Variants of a helical minibinder against a putative pre-16S rRNA nuclease

Target, a putative pre-16S rRNA nuclease from Eubacteriales: MIILGIDLGKARTGVAVCDRAEMLASPLCVIHERSKERLLERIAQLSEERRAEQIALGLPKNMDGSEGESAQNAREFGALLQEKTGLPVAFVDERGTTVTAHGYLNQTDVRGKKRKAVVDSVAAVIILQNYLDYRRNCL

Starting binder, 89 residues: NDEEEDRIDDEIFLVGTIFLVLLEQQGQRAADEWLALLIAQGRLAPRARRVFERLLRINRRSAAGAERFATREFRRAVRRLLRRLRARQ

This is the structural model for those sequences.
Amino acid sequence: MIILGIDLGKARTGVAVCDRAEMLASPLCVIHERSKERLLERIAQLSEERRAEQIALGLPKNMDGSEGESAQNAREFGALLQEKTGLPVAFVDERGTTVTAHGYLNQTDVRGKKRKAVVDSVAAVIILQNYLDYRRNCL
Amino acid sequence: NDEEEDRIDDEIFLVGTIFLVLLEQQGQRAADEWLALLIAQGRLAPRARRVFERLLRINRRSAAGAERFATREFRRAVRRLLRRLRARQ
Repeated sequence: MIILGIDLGKARTGVAVCDRAEMLASPLCVIHERSKERLLERIAQLSEERRAEQIALGLPKNMDGSEGESAQNAREFGALLQEKTGLPVAFVDERGTTVTAHGYLNQTDVRGKKRKAVVDSVAAVIILQNYLDYRRNCL
Repeated sequence: NDEEEDRIDDEIFLVGTIFLVLLEQQGQRAADEWLALLIAQGRLAPRARRVFERLLRINRRSAAGAERFATREFRRAVRRLLRRLRARQ
């Protein structure tokens, strides 16, 4: 099954994709888009181009496991995305991924746009790889 | 050429960062498996592939060693990117 991994953001959204054997999550792109409608359209286009059969969407819970506004926004976006694409959307707990990625990048001189794009790409890959590992071990 | 070298160094710091996050959050085995599959795809440029083949070998012996090596290669890639950018100005 080809699956897209999504790290939803206000201005930038990271996208990852896997192979049909569900072994490897790889970075696909970062979508620079603030409009929810245009973002949905762009993800739908990517899903058709890559022949995706499912979407794994990051669920940014609070560190204590509770769901705040960001998690609720992700759930709402997931519902719209399922409606738009006709694809099942799975939610993946992504607590701490962005913080960890920034921790490693703080050890470098990389700043601004390149750093943000790397963090978004990393998060999307981790979300998808976590979901692939879950499918292999629990489904 | 400089554009090709930029792409290779971008790849090193992206893949290196993903590896480090996997290592921290999911452990040595998960990071090993992900990196080994990425190398096997055959899409890494030769210079990047050599870096990550060595990282894989180090990780099989020491997670702490892998973290140090990946961080060092990551910093080297960033320095090369910045050097080429400055030379073009």

The site is a largely helical face of the target with loops at its edges. Binder helix 1 lays Thr17, Ile18, Val21 and Leu22 across a nonpolar stretch that includes target Val118, Val122, Val125 and Ile126. Binder helix 2 covers target Met23, Leu24 and Ala25, and helix 4 runs past the target segment from Tyr104 to Val110.

Every structure and binding outcome here is computed, and nothing is measured. Each mutant is built on the parent, the best design so far, and compared with it. All changes are in the binder.

The first mutant is Leu37→Glu, in helix 2, and its predicted binding weakens. In the parent, Leu37 rests against target Met23 and Leu24. The mutant cannot be placed reliably on the target, so there are no new contacts to read. A plausible cause is the cost of stripping water from a carboxylate beside nonpolar side chains. Leu37 stays.

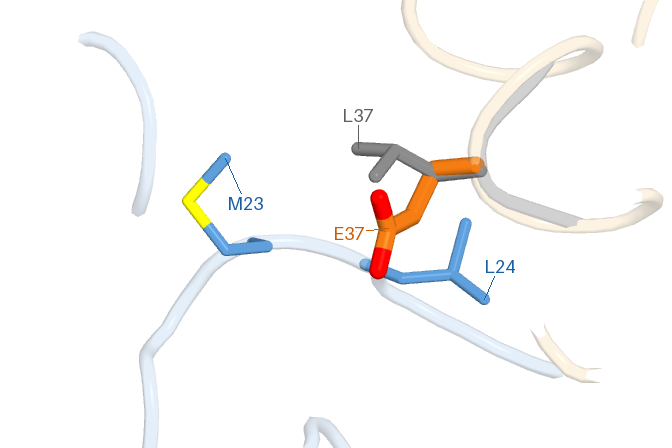
Leu37→Glu laid onto the parent's pose beside target Met23 and Leu24, with the old side chain gray, the new one orange and target residues blue. Only one of the repeated predictions is pictured each time, with dashes for its possible hydrogen bonds; the description keeps to bonds found in a majority of the models.

Arg75→Gln, in helix 4, yields a binder predicted to be about equivalent to the parent. Arg75 hydrogen bonds to the backbone and side chain of target Gln107, while the shorter glutamine only grazes that residue. These bonds seem to add little net benefit, perhaps because water can replace them. The parent is unchanged.

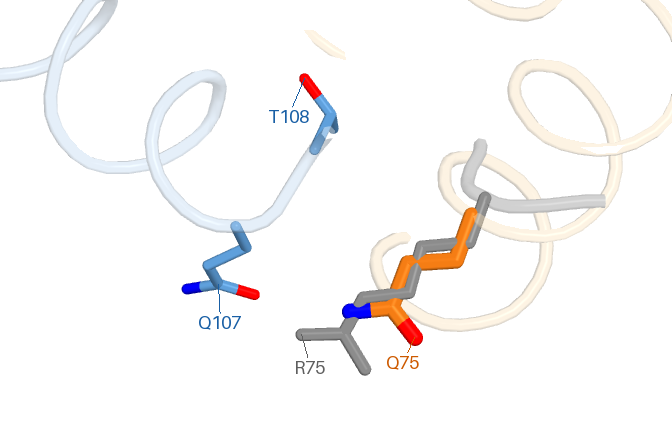
Arg75→Gln with target Gln107 and Thr108.

For Leu38→Tyr, in helix 2, the computed effect is a large increase in binding. Both side chains lie against target Leu24, so no new partner explains the size of the gain. The broad aromatic ring may cover that leucine more fully, while its hydroxyl tolerates exposure to water. This mutant becomes the parent.

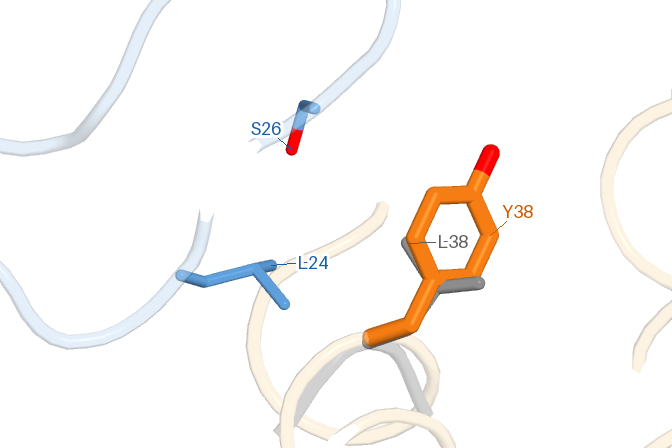
Leu38→Tyr with target Leu24 and Ser26.

Trp34→His, also in helix 2, comes out far worse than the parent in the prediction. Trp34 contacts target Leu24, Val125 and Gln129 and hydrogen bonds to the backbone of target Ala25. Histidine keeps that bond and still meets Leu24 and Gln129, but no longer reaches Val125. The hydrogen bond alone appears insufficient, and the large nonpolar surface of the indole probably matters. Trp34 stays.

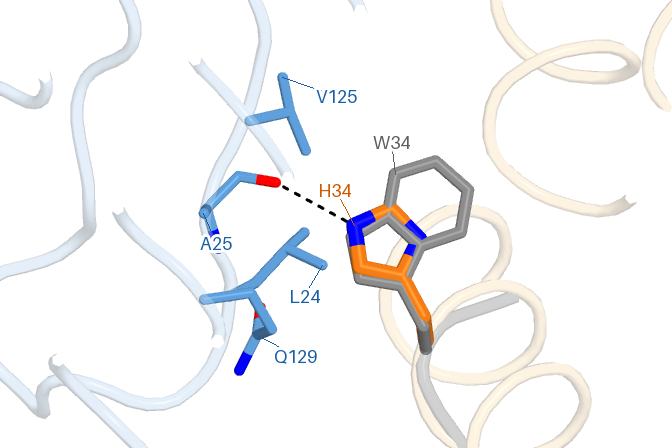
Trp34→His among target Leu24, Ala25, Val125 and Gln129.

After Phe13→Ile, in helix 1, modelled binding moves upward. In the current parent, Phe13 touches target Leu105, Val110 and Val118. Isoleucine keeps the valines and gives up Leu105. Elsewhere, binder Thr17 gains contact with target Ala101, and binder Val78 with target Asp109. A smaller nonpolar side chain may let the neighbouring residues settle closer to the target. Ile13 is carried forward.

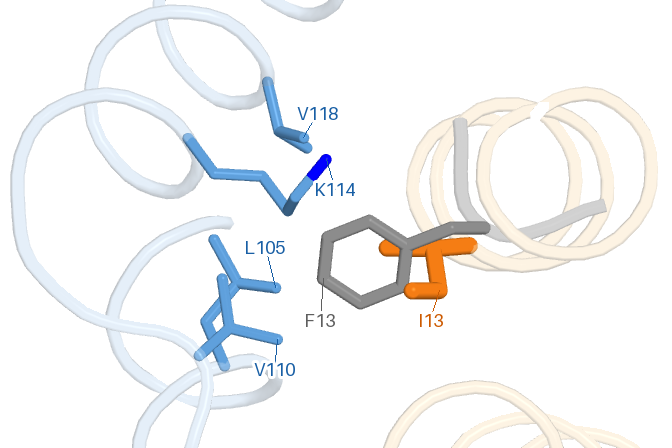
Phe13→Ile with target Leu105, Val110, Lys114 and Val118.

With Leu37→Lys, the predicted strength of binding falls. Lysine keeps the leucine's contacts with target Met23 and Leu24 and adds a hydrogen bond to the Met23 backbone, but its positive charge lies near target Arg136. Repulsion may contribute. Since glutamate also does worse here, the simpler inference is that this patch prefers a nonpolar side chain to either charge. The change is dropped.

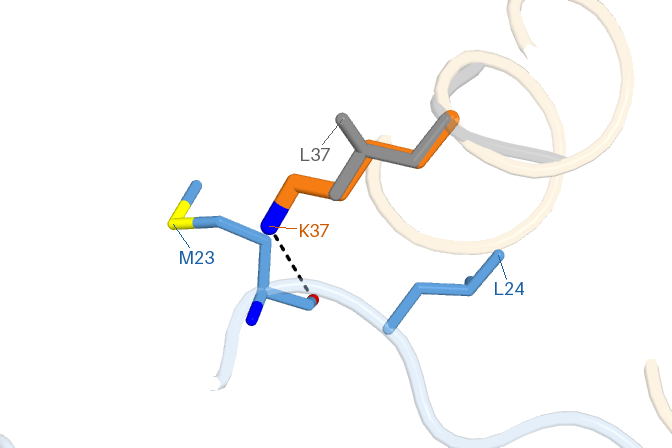
Leu37→Lys beside target Met23 and Leu24.

Asp10→Glu, in helix 1, yields what is predicted to be a looser binder. Asp10 forms a salt bridge with target Lys114. Glutamate keeps the bridge and adds packing against that lysine, and binder Ile18 gains contact with target Pro27. The contacts do not explain the loss, though holding a longer, more flexible side chain in place may carry a cost. Asp10 stays.

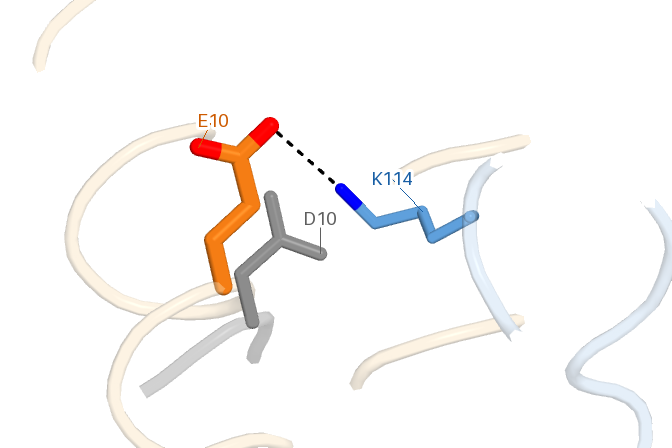
Asp10→Glu with target Lys114.

For Leu82→Arg, in helix 4, the prediction is an increase in binding. Leucine only brushes target Asp109, whereas arginine forms a salt bridge with it and a hydrogen bond to its backbone. Pairing with this acidic loop residue apparently outweighs both the nearby positive charge of target Arg111 and the loss of binder Val78's packing against target Asp109 and Val110. The parent now carries Arg82.

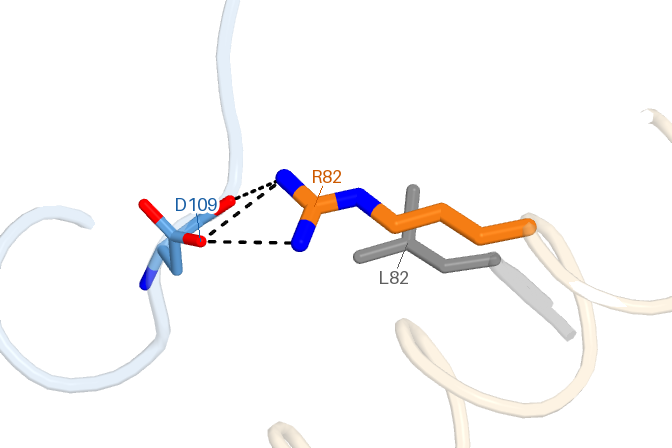
Leu82→Arg with target Asp109.

Trp34→Gln, set against this parent, is computed to be far worse. Glutamine retains only the contact with target Leu24, losing target Val125 and Gln129 along with the hydrogen bond to the target's Ala25 backbone. Taken with the histidine result, this suggests that a smaller polar side chain cannot span the gap from Leu24 to Val125 as the indole does. Trp34 is kept.

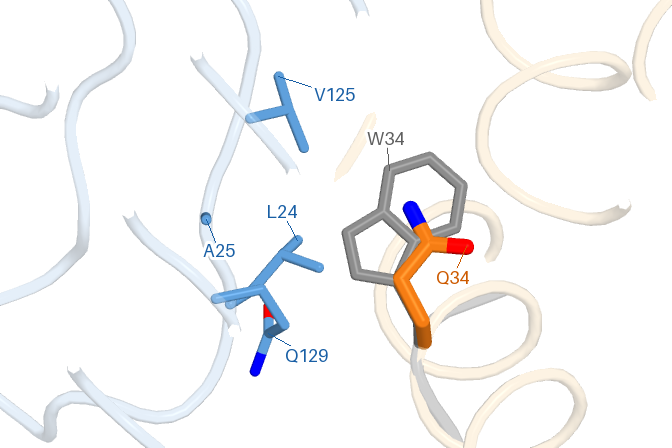
Trp34→Gln among target Leu24, Ala25, Val125 and Gln129.

After Leu22→Ile + Glu24→Gln, both in helix 1, modelled binding moves neither up nor down. Ile22 meets target Ile126 as leucine does. Gln24 stays against target Thr100 and lies on target Tyr104 without the glutamate's hydrogen bond, while binder Glu67 gains a bond to that tyrosine. Contact with target Val118 passes from binder Ile13 to binder Leu14. These exchanges may balance, although neither change is tested alone. Neither is kept.

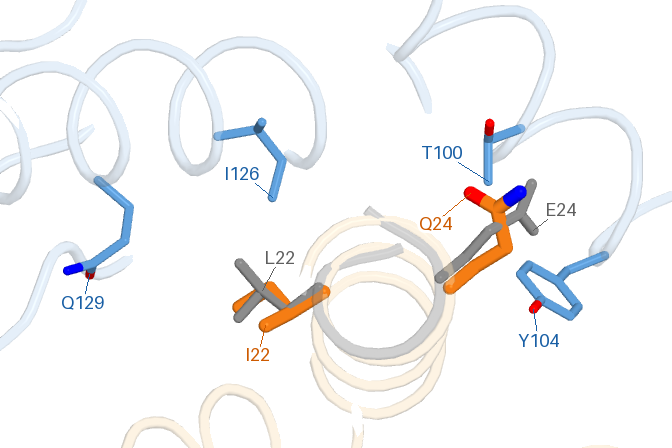
Leu22→Ile + Glu24→Gln with target Thr100, Tyr104, Ile126 and Gln129.

Glu33→Arg + Gly42→His, in helix 2 and the loop after it, yields a binder predicted to be tighter. Neither original residue has a consistent partner on the target. Arg33 forms a salt bridge with target Asp133, though it also sits near the like charge of target Arg136, and His42 hydrogen bonds to target Ser26. Binder Gln41 gains contact with target Asp19, while binder Ile13 loses target Val118. New polar pairings at the rim plausibly account for the gain, but the credit cannot be divided between the changes. Both enter the parent.

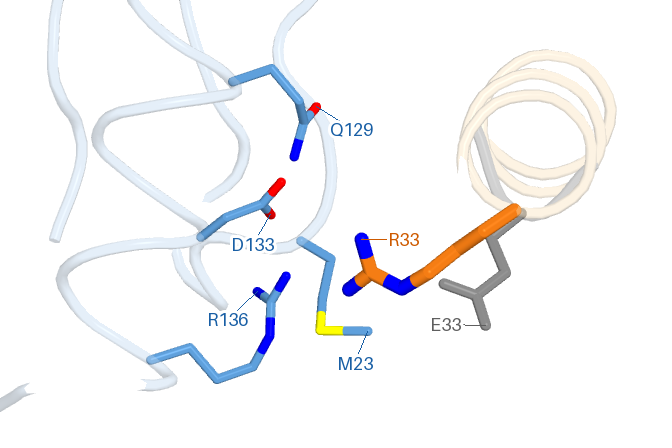
Glu33→Arg with target Met23, Gln129, Asp133 and Arg136.

For Leu85→Ala, near the end of helix 4, there is no appreciable difference in computed binding. Neither side chain makes lasting contact with the target, and alanine suits a helix well, so the interface probably has little to lose or gain. The parent keeps Leu85.

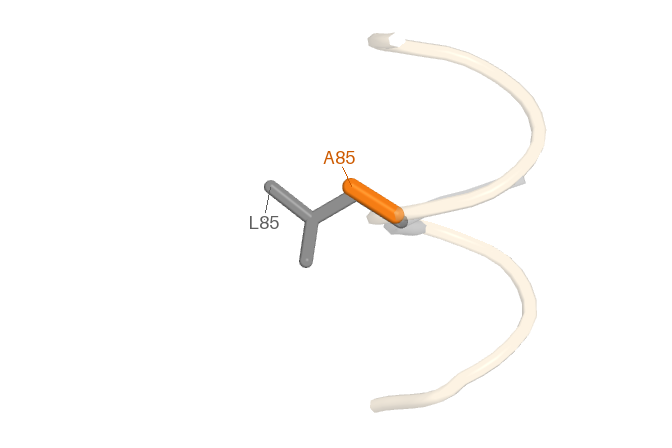
Leu85→Ala, with no target residue near enough to draw.

Phe74→Met, in helix 4, comes out better than the parent in the prediction. Both side chains lie against target Thr108. The differences appear elsewhere: binder Thr71 now also meets Thr108, and binder Gln25 gains a hydrogen bond to the backbone of target Gly96. Replacing a rigid ring with a flexible nonpolar chain may allow the binder to seat more closely. Met74 is carried forward.

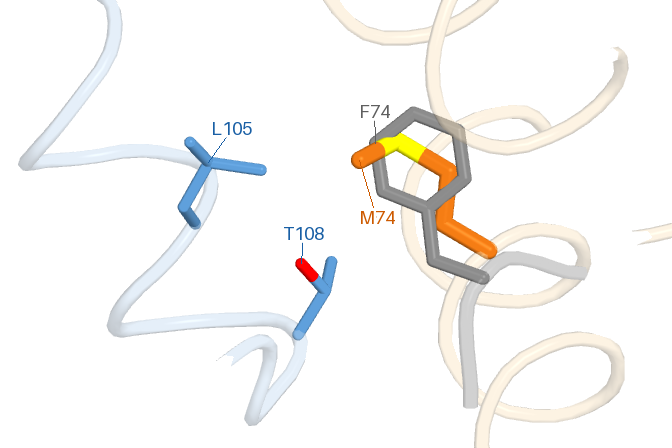
Phe74→Met with target Leu105 and Thr108.

After Glu24→Lys, modelled binding stays level with the parent. Lysine lies against target Thr100 and Tyr104 as glutamate does, but lacks the hydrogen bond to the tyrosine, which again bonds to binder Glu67. Tolerance of a charge reversal suggests that the charge at binder position 24 matters little, at least with another partner available for the hydroxyl. The change is not kept.

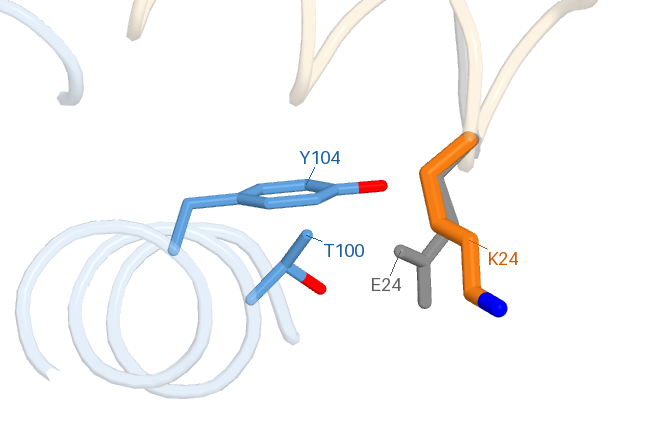
Glu24→Lys with target Thr100 and Tyr104.

With Glu24→Lys + Val78→Asn, the predicted strength of binding holds steady. Here Lys24 keeps only target Thr100, and binder Glu67 once more bonds to target Tyr104. In helix 4, Val78 only skims target Thr108, Asp109 and Val110, whereas asparagine hydrogen bonds to the Asp109 backbone and rests on Val110. Since Lys24 alone is neutral, Asn78 seems to add little, perhaps because its new bond only repays the water it sheds. The parent stands.

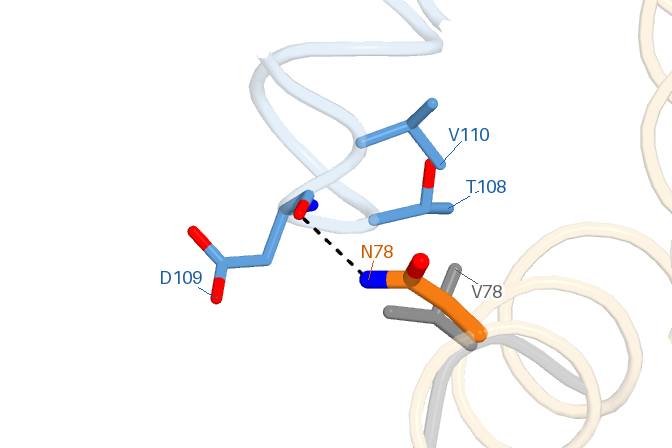
Val78→Asn with target Thr108, Asp109 and Val110.

Leu20→Tyr, in helix 1, yields a binder expected to roughly match the parent. Leucine touches target Tyr104, and the larger ring reaches target Thr100 as well. Tyr104 gains packing from binder Thr17 and hydrogen bonding with binder Thr71, but loses its bond to binder Glu24 and its packing with binder Glu24 and Glu67. This looks like an exchange of partners with no net benefit. Leu20 stays.

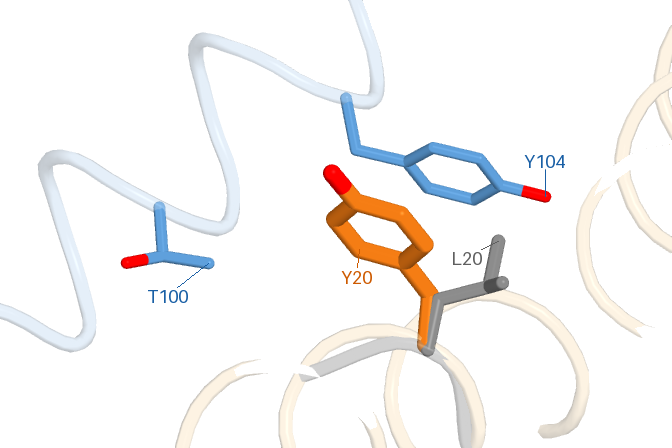
Leu20→Tyr with target Thr100 and Tyr104.

For Thr71→Leu, in helix 4, computed binding is essentially unchanged. Threonine contacts target Thr108, and leucine extends to target Tyr104 and Gln107 too. Binder Glu67 switches from packing against Tyr104 to hydrogen bonding with it. The wider contact brings no evident advantage, possibly because this surface is partly polar. Thr71 stays.

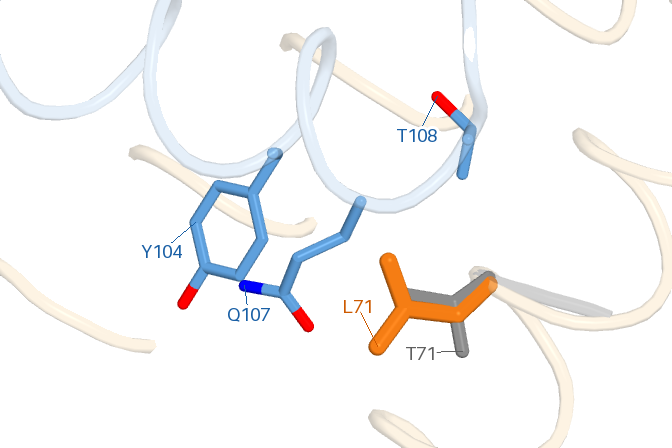
Thr71→Leu with target Tyr104, Gln107 and Thr108.

The best design overall carries Phe13→Ile + Glu33→Arg + Leu38→Tyr + Gly42→His + Phe74→Met + Leu82→Arg. It is predicted to bind far better than the start, and its interface is modelled with confidence.

Final binder: NDEEEDRIDDEIILVGTIFLVLLEQQGQRAADRWLALYIAQHRLAPRARRVFERLLRINRRSAAGAERFATREMRRAVRRLRRRLRARQ

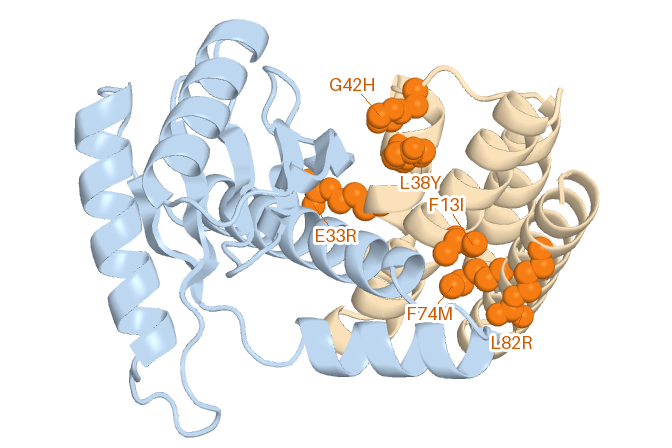
The whole final complex, with the target pale blue, the binder pale orange and side chains that differ from the start as orange spheres.

The predictions favor, most clearly, aromatic and nonpolar cover around target Leu24. That means tryptophan at binder position 34, reaching target Val125 while bonding to the target's Ala25 backbone, with leucine at 37 and tyrosine at 38. Alongside them, binder Leu14, Thr17, Ile18, Val21 and Leu22 form the central packing surface, although their importance is mostly inferred from contacts alone. At binder positions 13 and 74, isoleucine and methionine are preferred to phenylalanine, possibly through overall fit, since Ile13 has no steady target contact in the final complex.

At the rim, the predictions favor matched polar partners: binder Asp10 for target Lys114, binder Arg82 for target Asp109, and binder Arg33 and His42 taken together. His42 keeps its bond to target Ser26 in the final complex, while the bridge from Arg33 to target Asp133 does not persist and is the less certain feature. The changes tried at binder positions 20, 22, 24, 71, 75, 78 and 85 make little predicted difference, even where they add contacts. The changes to avoid, by these predictions, are a smaller polar residue at 34, either charge at 37, and the longer acid at 10.